A RelE/ParE family toxin from Alteromonas, part of a type II toxin-antitoxin system, poses a mixed chemical problem. Its binding site spans helices, strands and loops, where hydrophobic side chains lie among acids and bases, so an antibody has to cover greasy surface while accommodating the charges beside it.

Target: MRFILSIRPEAEEDIKDAYSYYQQCQTGLGNDFIASVESALINITENPEIYQKVYRDFRRVLIGHFPFGVFYKMFGNKVLVFAVMHTSRAPRTWQKRS

Starting antibody Fv: VH: EVQLVQSGAEVKKPGSSVKVSCKASGYDFSIYAISWVRQAPGQGLEWMGEIKLWSGKAYYAQKFQGRVTITADESTSTAYMELSSLRSEDTAVYYCARAGPILDTRFDYWGQGTLVTVSS VL: NFMLTQPHSVSESPGKTVTISCTRSSGSIGSYAVQWYQQRPGSAPTTVIYRYDERPSGVPDRFSGSIDSSSNSASLTISGLKTEDEADYYCQSADLDLNIVVFGGGTKLTVL

Modelled complex:
Amino acid sequence: MRFILSIRPEAEEDIKDAYSYYQQCQTGLGNDFIASVESALINITENPEIYQKVYRDFRRVLIGHFPFGVFYKMFGNKVLVFAVMHTSRAPRTWQKRS
Amino acid sequence: EVQLVQSGAEVKKPGSSVKVSCKASGYDFSIYAISWVRQAPGQGLEWMGEIKLWSGKAYYAQKFQGRVTITADESTSTAYMELSSLRSEDTAVYYCARAGPILDTRFDYWGQGTLVTVSS
Amino acid sequence: NFMLTQPHSVSESPGKTVTISCTRSSGSIGSYAVQWYQQRPGSAPTTVIYRYDERPSGVPDRFSGSIDSSSNSASLTISGLKTEDEADYYCQSADLDLNIVVFGGGTKLTVL
């Protein structure tokens, strides 16, 4: 069963910020980042329950080739993405989003 | 503010091609997709295809495969739809619409529409 | 590929409630988000419901959406009908494995 994806405004901004950062590092690198985010989101929508909880009902999927995680939780047949953050960020920066 | 501004109306002969432009402003063009949707007079909405701006990859409805080409120019934030081998049944209003970021299939902003008339 | 089937037209009196159905021909209605668009003559469509039941800012709460897995359908419900609600309504969904988007055939709502 495939779950319906919802990306919160804060997570959308996280993605935009990371895209801009990587494009400034190298033209096209931000595009690669978005493609890797897309792949991670596909995996979440197909099997959201297989990823372990990292705090309460929040789950995390690591983004391939980039040191970022996608943070989400489940609501019925929906998946709510509330953060896309560098893996070195303090946990409370995403824990206070819900 | 997000805007999608399309090129003006066109009158075309059967067998020719048309290329409609869609200039985007007010957002980061490269992290969204642009879809093309047409509507013949008195008919419903018909999806033609879309381009994912971050990859440059385009996808087409089977009905239009081989006749439609969707492209984009990131430097001008402009998407294009070209439809070839025009027939009278291709007379329609052609819309561009922005799909939300990554896997979001909602069209949240629409262009004003471009009337393409194909007449002999 | 799949189809979305809507009734061709519905009508109802001001103040009453109308429901417009959208039935998916193959694949689960619950697997891909359903959006609803309103289109007035001469205008581009505008979103009234997305992701089955969410309203964009500025859309009155008398617009609501739902799904029914047993009939494999989504529904748009408009309560407290106003004459300004008279428009064409389209459902839309996708198949992300096939990278396609599909619109329903559209429903003309008449408010009499």

Every effect on binding described here was a computed judgment, drawn from how a structure predictor scored its own model of the interface, and nothing was measured. Each step made one mutation in the working design, the best variant up to that point. HC and LC mark the antibody's heavy and light chains, each numbered sequentially.

## Step 1: HC L103→Y

HC L103, in CDR-H3, lay against target L5, L41 and I42. Tyrosine scored below the starting design, so leucine stayed. The ring kept those neighbors and hydrogen-bonded to target T45, but LC E54 lost its salt bridge to target K78. The extra bulk may have shifted the fit.

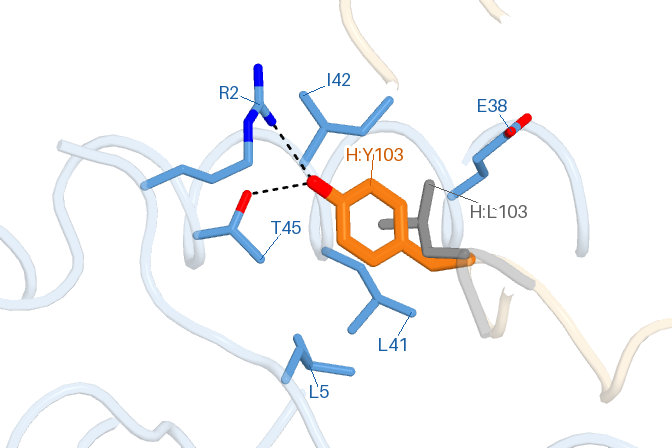
HC L103→Y near target L5, L41, I42 and T45, with the old side chain gray, the new one orange and target residues blue. Throughout, dashed lines are the polar contacts of just the one model drawn; some don't hold up in repeat predictions, and the text doesn't count them.

## Step 2: LC Y52→D

LC Y52, in CDR-L2, rested on I4 of a target strand. Aspartate was computed to be favorable and entered the working design. It only grazed target I4 and N77, so direct contacts did not explain the gain, though a negative charge may have suited the nearby target K78.

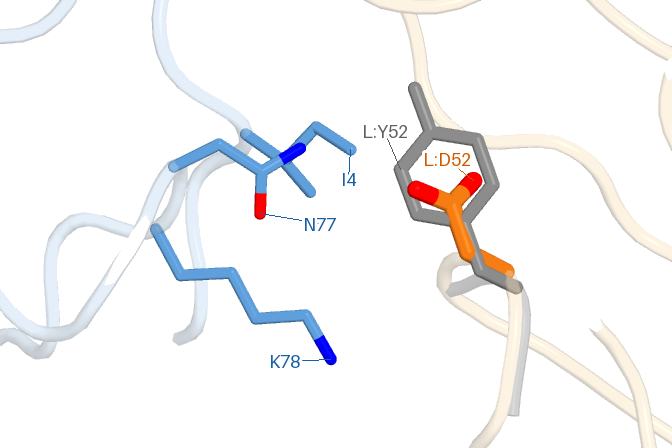
LC Y52→D with target I4, N77 and K78.

## Step 3: HC I102→H

HC I102, in CDR-H3, nestled among target I15, I34, V37, E38 and L41. Histidine scored below the working design and was dropped. It hydrogen-bonded to target E38 and reached I7, but gave up I34 and V37. A polar ring probably matched this largely aliphatic patch poorly.

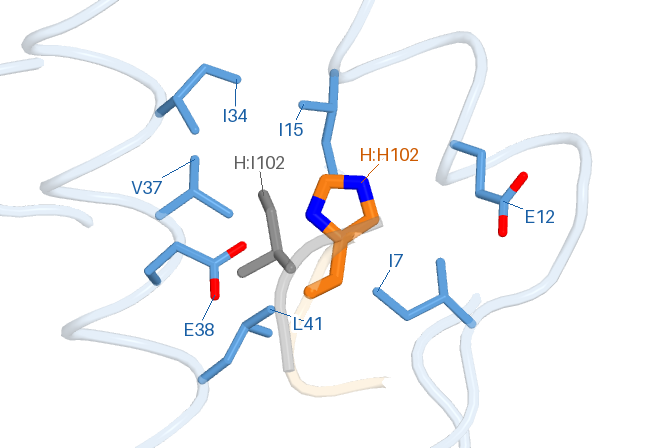
HC I102→H among target I7, I15, I34, V37, E38 and L41.

## Step 4: LC E54→D

LC E54, in CDR-L2, formed a salt bridge with target K78. Shortening it to aspartate scored about level, and glutamate stayed. The bridge persisted, suggesting that the flexible lysine could meet either acid.

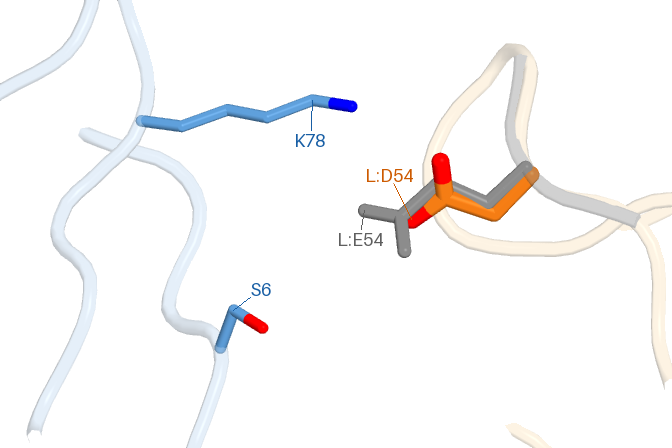
LC E54→D with target S6 and K78.

## Step 5: LC G30→A

LC G30, in CDR-L1, brushed target M1, R2, I4 and N77. Alanine was computed to be neutral and was not kept. Its backbone hydrogen-bonded to target N77, while the added methyl apparently contributed little.

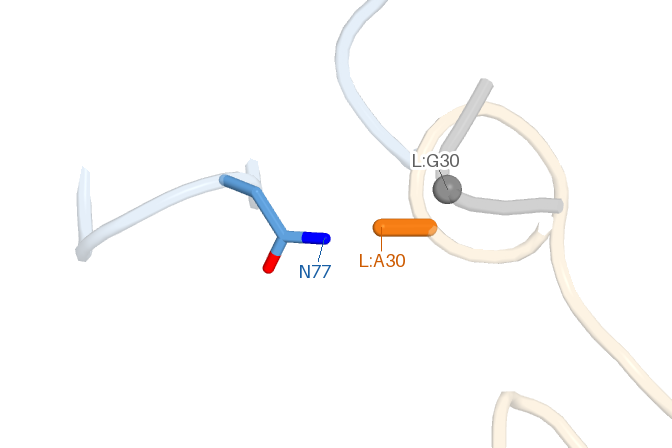
LC G30→A beside target N77.

## Step 6: LC A33→F

LC A33, in CDR-L1, made only glancing contact with target I4. Phenylalanine scored far below the working design and was discarded. The ring pressed against target I4 and S6, but target K78 lost its salt bridges to LC D53 and LC E54 and a backbone hydrogen bond with LC R51, pairing with LC D52 instead. The bulk likely displaced CDR-L2 relative to the target.

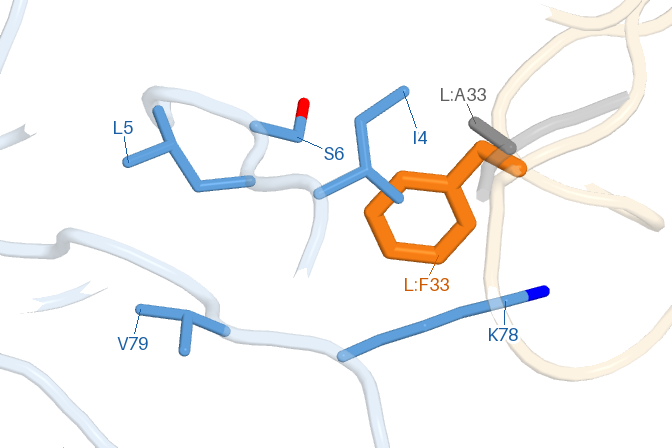
LC A33→F near target I4, S6 and K78, with the old binder laid onto the new pose.

## Step 7: LC A33→L

The same alanine, at the edge of target I4, was changed to leucine. This was computed to be unfavorable, and alanine remained. Leucine lay against target I4, but the same three links to target K78 disappeared. Both results suggested that there was little room here.

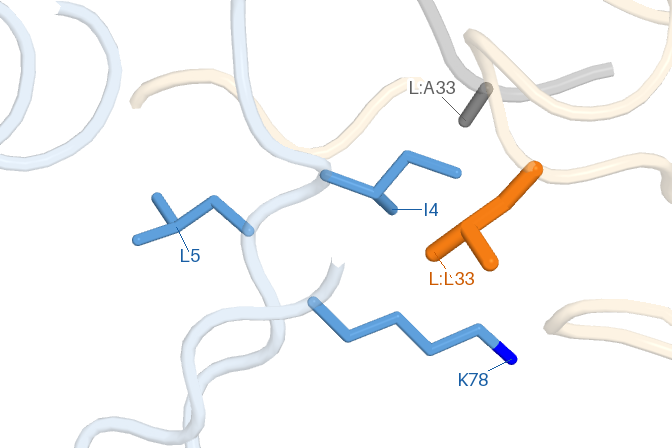
LC A33→L with target I4, L5 and K78.

## Step 8: LC E54→M

Methionine replaced LC E54, a CDR-L2 salt-bridge partner of target K78. The variant scored on a par with the working design and was set aside. Methionine found no lasting target contact, so this bridge seemed dispensable alone, perhaps because LC D53 still paired with the lysine.

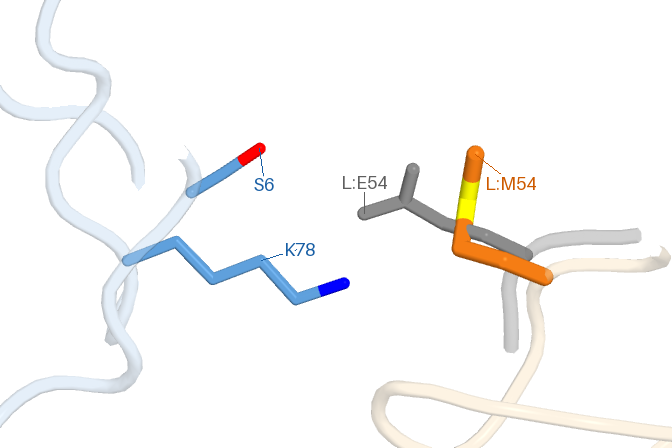
LC E54→M with target S6 and K78.

## Step 9: HC D28→I

HC D28, in CDR-H1, scarcely reached target K16. Isoleucine scored far above the working design and was carried forward. It settled against target K16 and Y19, while HC W54 gained contact with target N31 and LC L96 with target R2. A lysine offers a hydrocarbon stem as well as a charge, and together with the tyrosine ring it probably made a good seat for a nonpolar side chain.

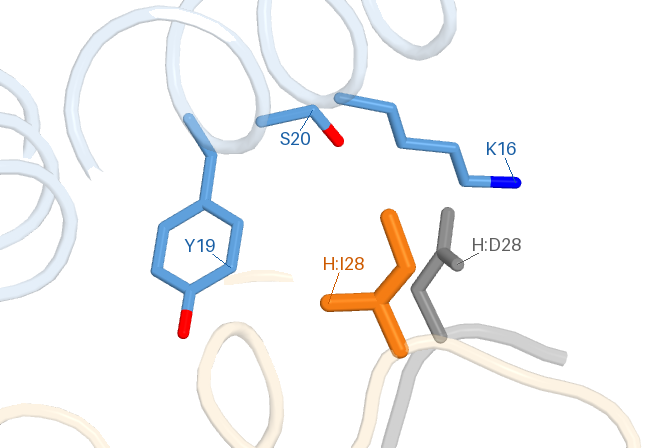
HC D28→I with target K16, Y19 and S20.

## Step 10: HC L53→P

HC L53, in CDR-H2, lightly touched target N31. Proline was computed to be favorable and joined the working design. Its own contact remained marginal, but HC Y32 gained packing against target E12, and HC P101 against target I7. The benefit was presumably indirect, perhaps through proline's restriction of the loop backbone.

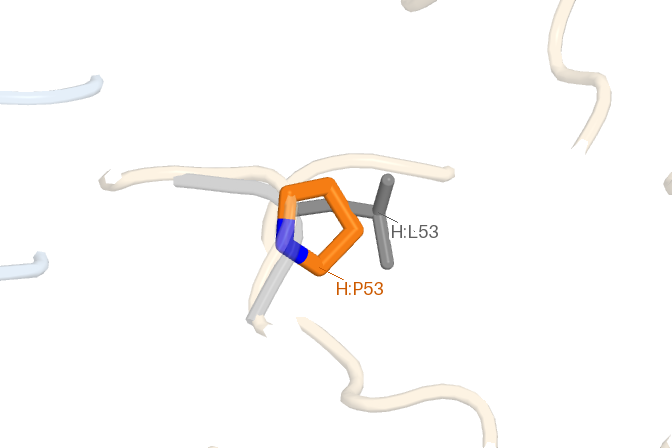
HC L53→P, with no target residue close enough to be drawn.

## Step 11: LC G30→E

LC G30 now held target N77 through a backbone hydrogen bond. Glutamate scored about the same, so glycine was retained. The bond survived and the side chain leaned on target M1. As with alanine, an interaction made by the backbone seemed indifferent to the side chain.

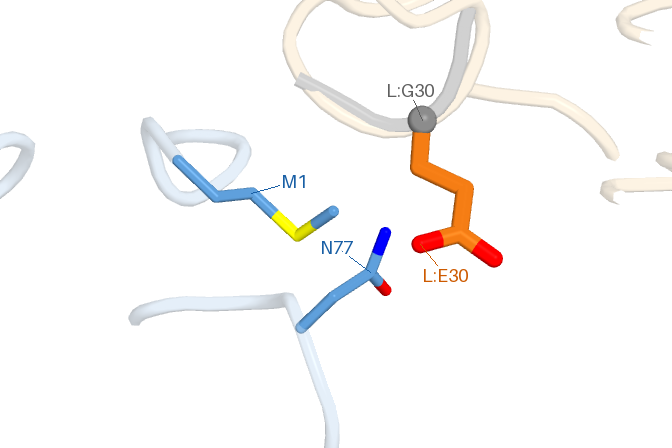
LC G30→E with target M1 and N77.

## Step 12: HC I102→P

HC I102 still bridged the target helices at I15, I34, V37, E38 and L41. Proline was computed to be unfavorable and was not adopted. It merely skimmed target L5, I7, I34 and L41. Taken with histidine, this implied that the patch needed reach as well as nonpolar character.

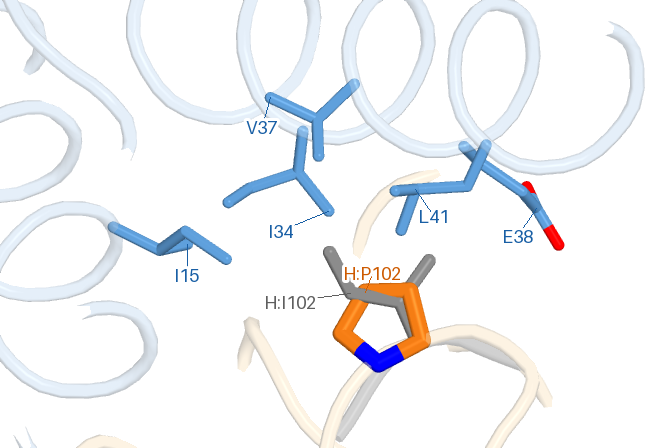
HC I102→P among target I15, I34, V37, E38 and L41.

## Step 13: HC Y32→S

HC Y32, in CDR-H1, lay against target E12 and hydrogen-bonded to it. Serine scored below the working design and was dropped. It made no stable target contact, and HC P101 and LC L96 lost their packing against target I7 and R2, respectively. Its hydroxyl was probably too close to the backbone to reach the acid.

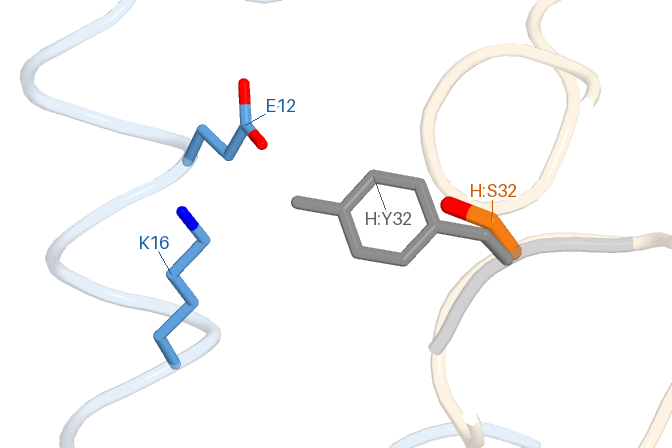
HC Y32→S with target E12 and K16.

## Step 14: HC Y32→F

Phenylalanine kept the ring of HC Y32, the partner of target E12, while removing its hydroxyl. The mutation was computed to be strongly unfavorable, and tyrosine stayed. The ring only grazed target E12 and K16, and HC P101 again lost target I7. Apparently the position needed both a hydroxyl and a ring to place it, though the contacts did not explain why the penalty exceeded that for serine.

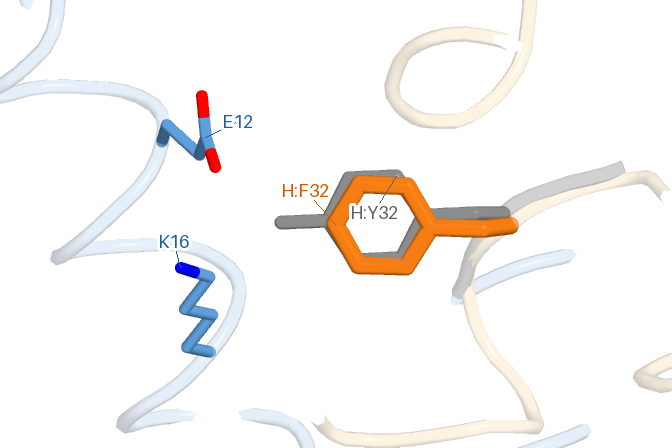
HC Y32→F with target E12 and K16.

## Step 15: HC I31→Y

HC I31, in CDR-H1, sat against target K16, Y19 and I34. Tyrosine scored below the working design and was set aside. It traded target Y19 for I15, and neighboring HC Y32 switched from target E12 to K16. Disturbing that neighbor was the likely cost.

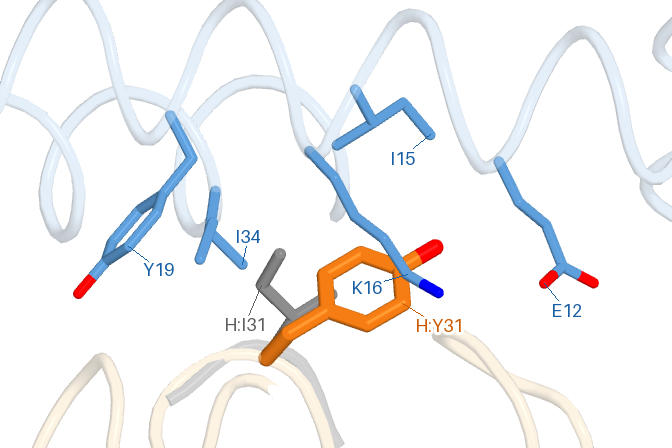
HC I31→Y with target E12, I15, K16, Y19 and I34.

## Step 16: HC W54→Y

HC W54, in CDR-H2, covered target N31, I34, A35 and E38 and hydrogen-bonded to the last. Tyrosine was computed to be neutral, leaving tryptophan in place. It reproduced those contacts and added a backbone hydrogen bond to target N31. Either aromatic hydrogen-bond donor seemed to serve.

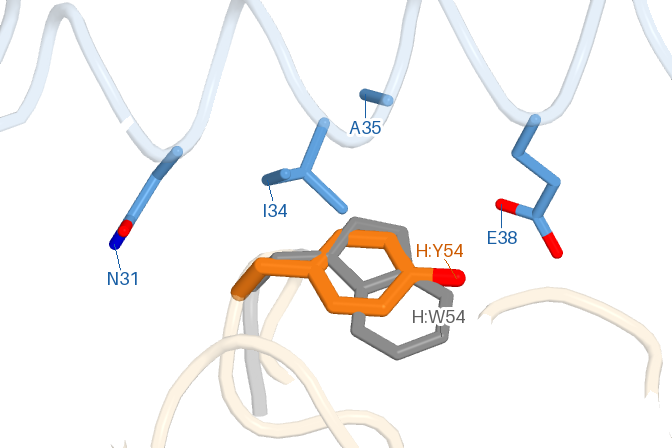
HC W54→Y with target N31, I34, A35 and E38.

## Step 17: HC I31→M

Methionine replaced HC I31 in its seat on target K16, Y19 and I34. It scored about level and was not carried forward. It touched target E12, I15 and K16 while HC Y32 kept its hydrogen bond, so a flexible chain perhaps fitted where a rigid ring had not.

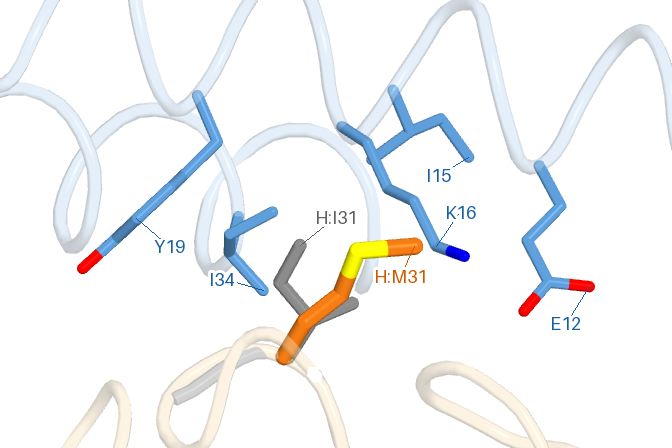
HC I31→M with target E12, I15, K16, Y19 and I34.

The best design overall carried HC D28→I + HC L53→P + LC Y52→D. It scored far above the start, and its interface was predicted with confidence.

Final design: VH: EVQLVQSGAEVKKPGSSVKVSCKASGYIFSIYAISWVRQAPGQGLEWMGEIKPWSGKAYYAQKFQGRVTITADESTSTAYMELSSLRSEDTAVYYCARAGPILDTRFDYWGQGTLVTVSS VL: NFMLTQPHSVSESPGKTVTISCTRSSGSIGSYAVQWYQQRPGSAPTTVIYRDDERPSGVPDRFSGSIDSSSNSASLTISGLKTEDEADYYCQSADLDLNIVVFGGGTKLTVL

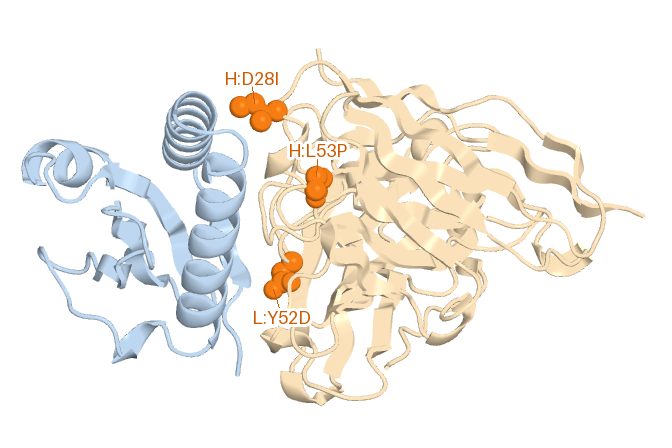
The final complex, with the target pale blue, the binder pale orange and the side chains that differ from the start as orange spheres.

Against this target, the predictions favored aliphatic side chains on the helices: isoleucine at HC 102 among target I15, I34, V37 and L41, leucine at HC 103 beside it, and isoleucine at HC 28 over target K16 and Y19. The target's acids were met by tyrosine at HC 32 for E12, and by an aromatic donor at HC 54 for E38, alongside the untested HC K52. Proline at HC 53 and aspartate at LC 52 were favored despite little direct contact.

On the strand side, the predictions preferred a small residue at LC 33 and an acidic CDR-L2 near target K78, although LC 54, like LC 30, tolerated change. They disfavored bulk at LC 33, tyrosine at HC 31 or HC 103, histidine or proline at HC 102, and loss of the hydrogen bond from HC Y32 to target E12.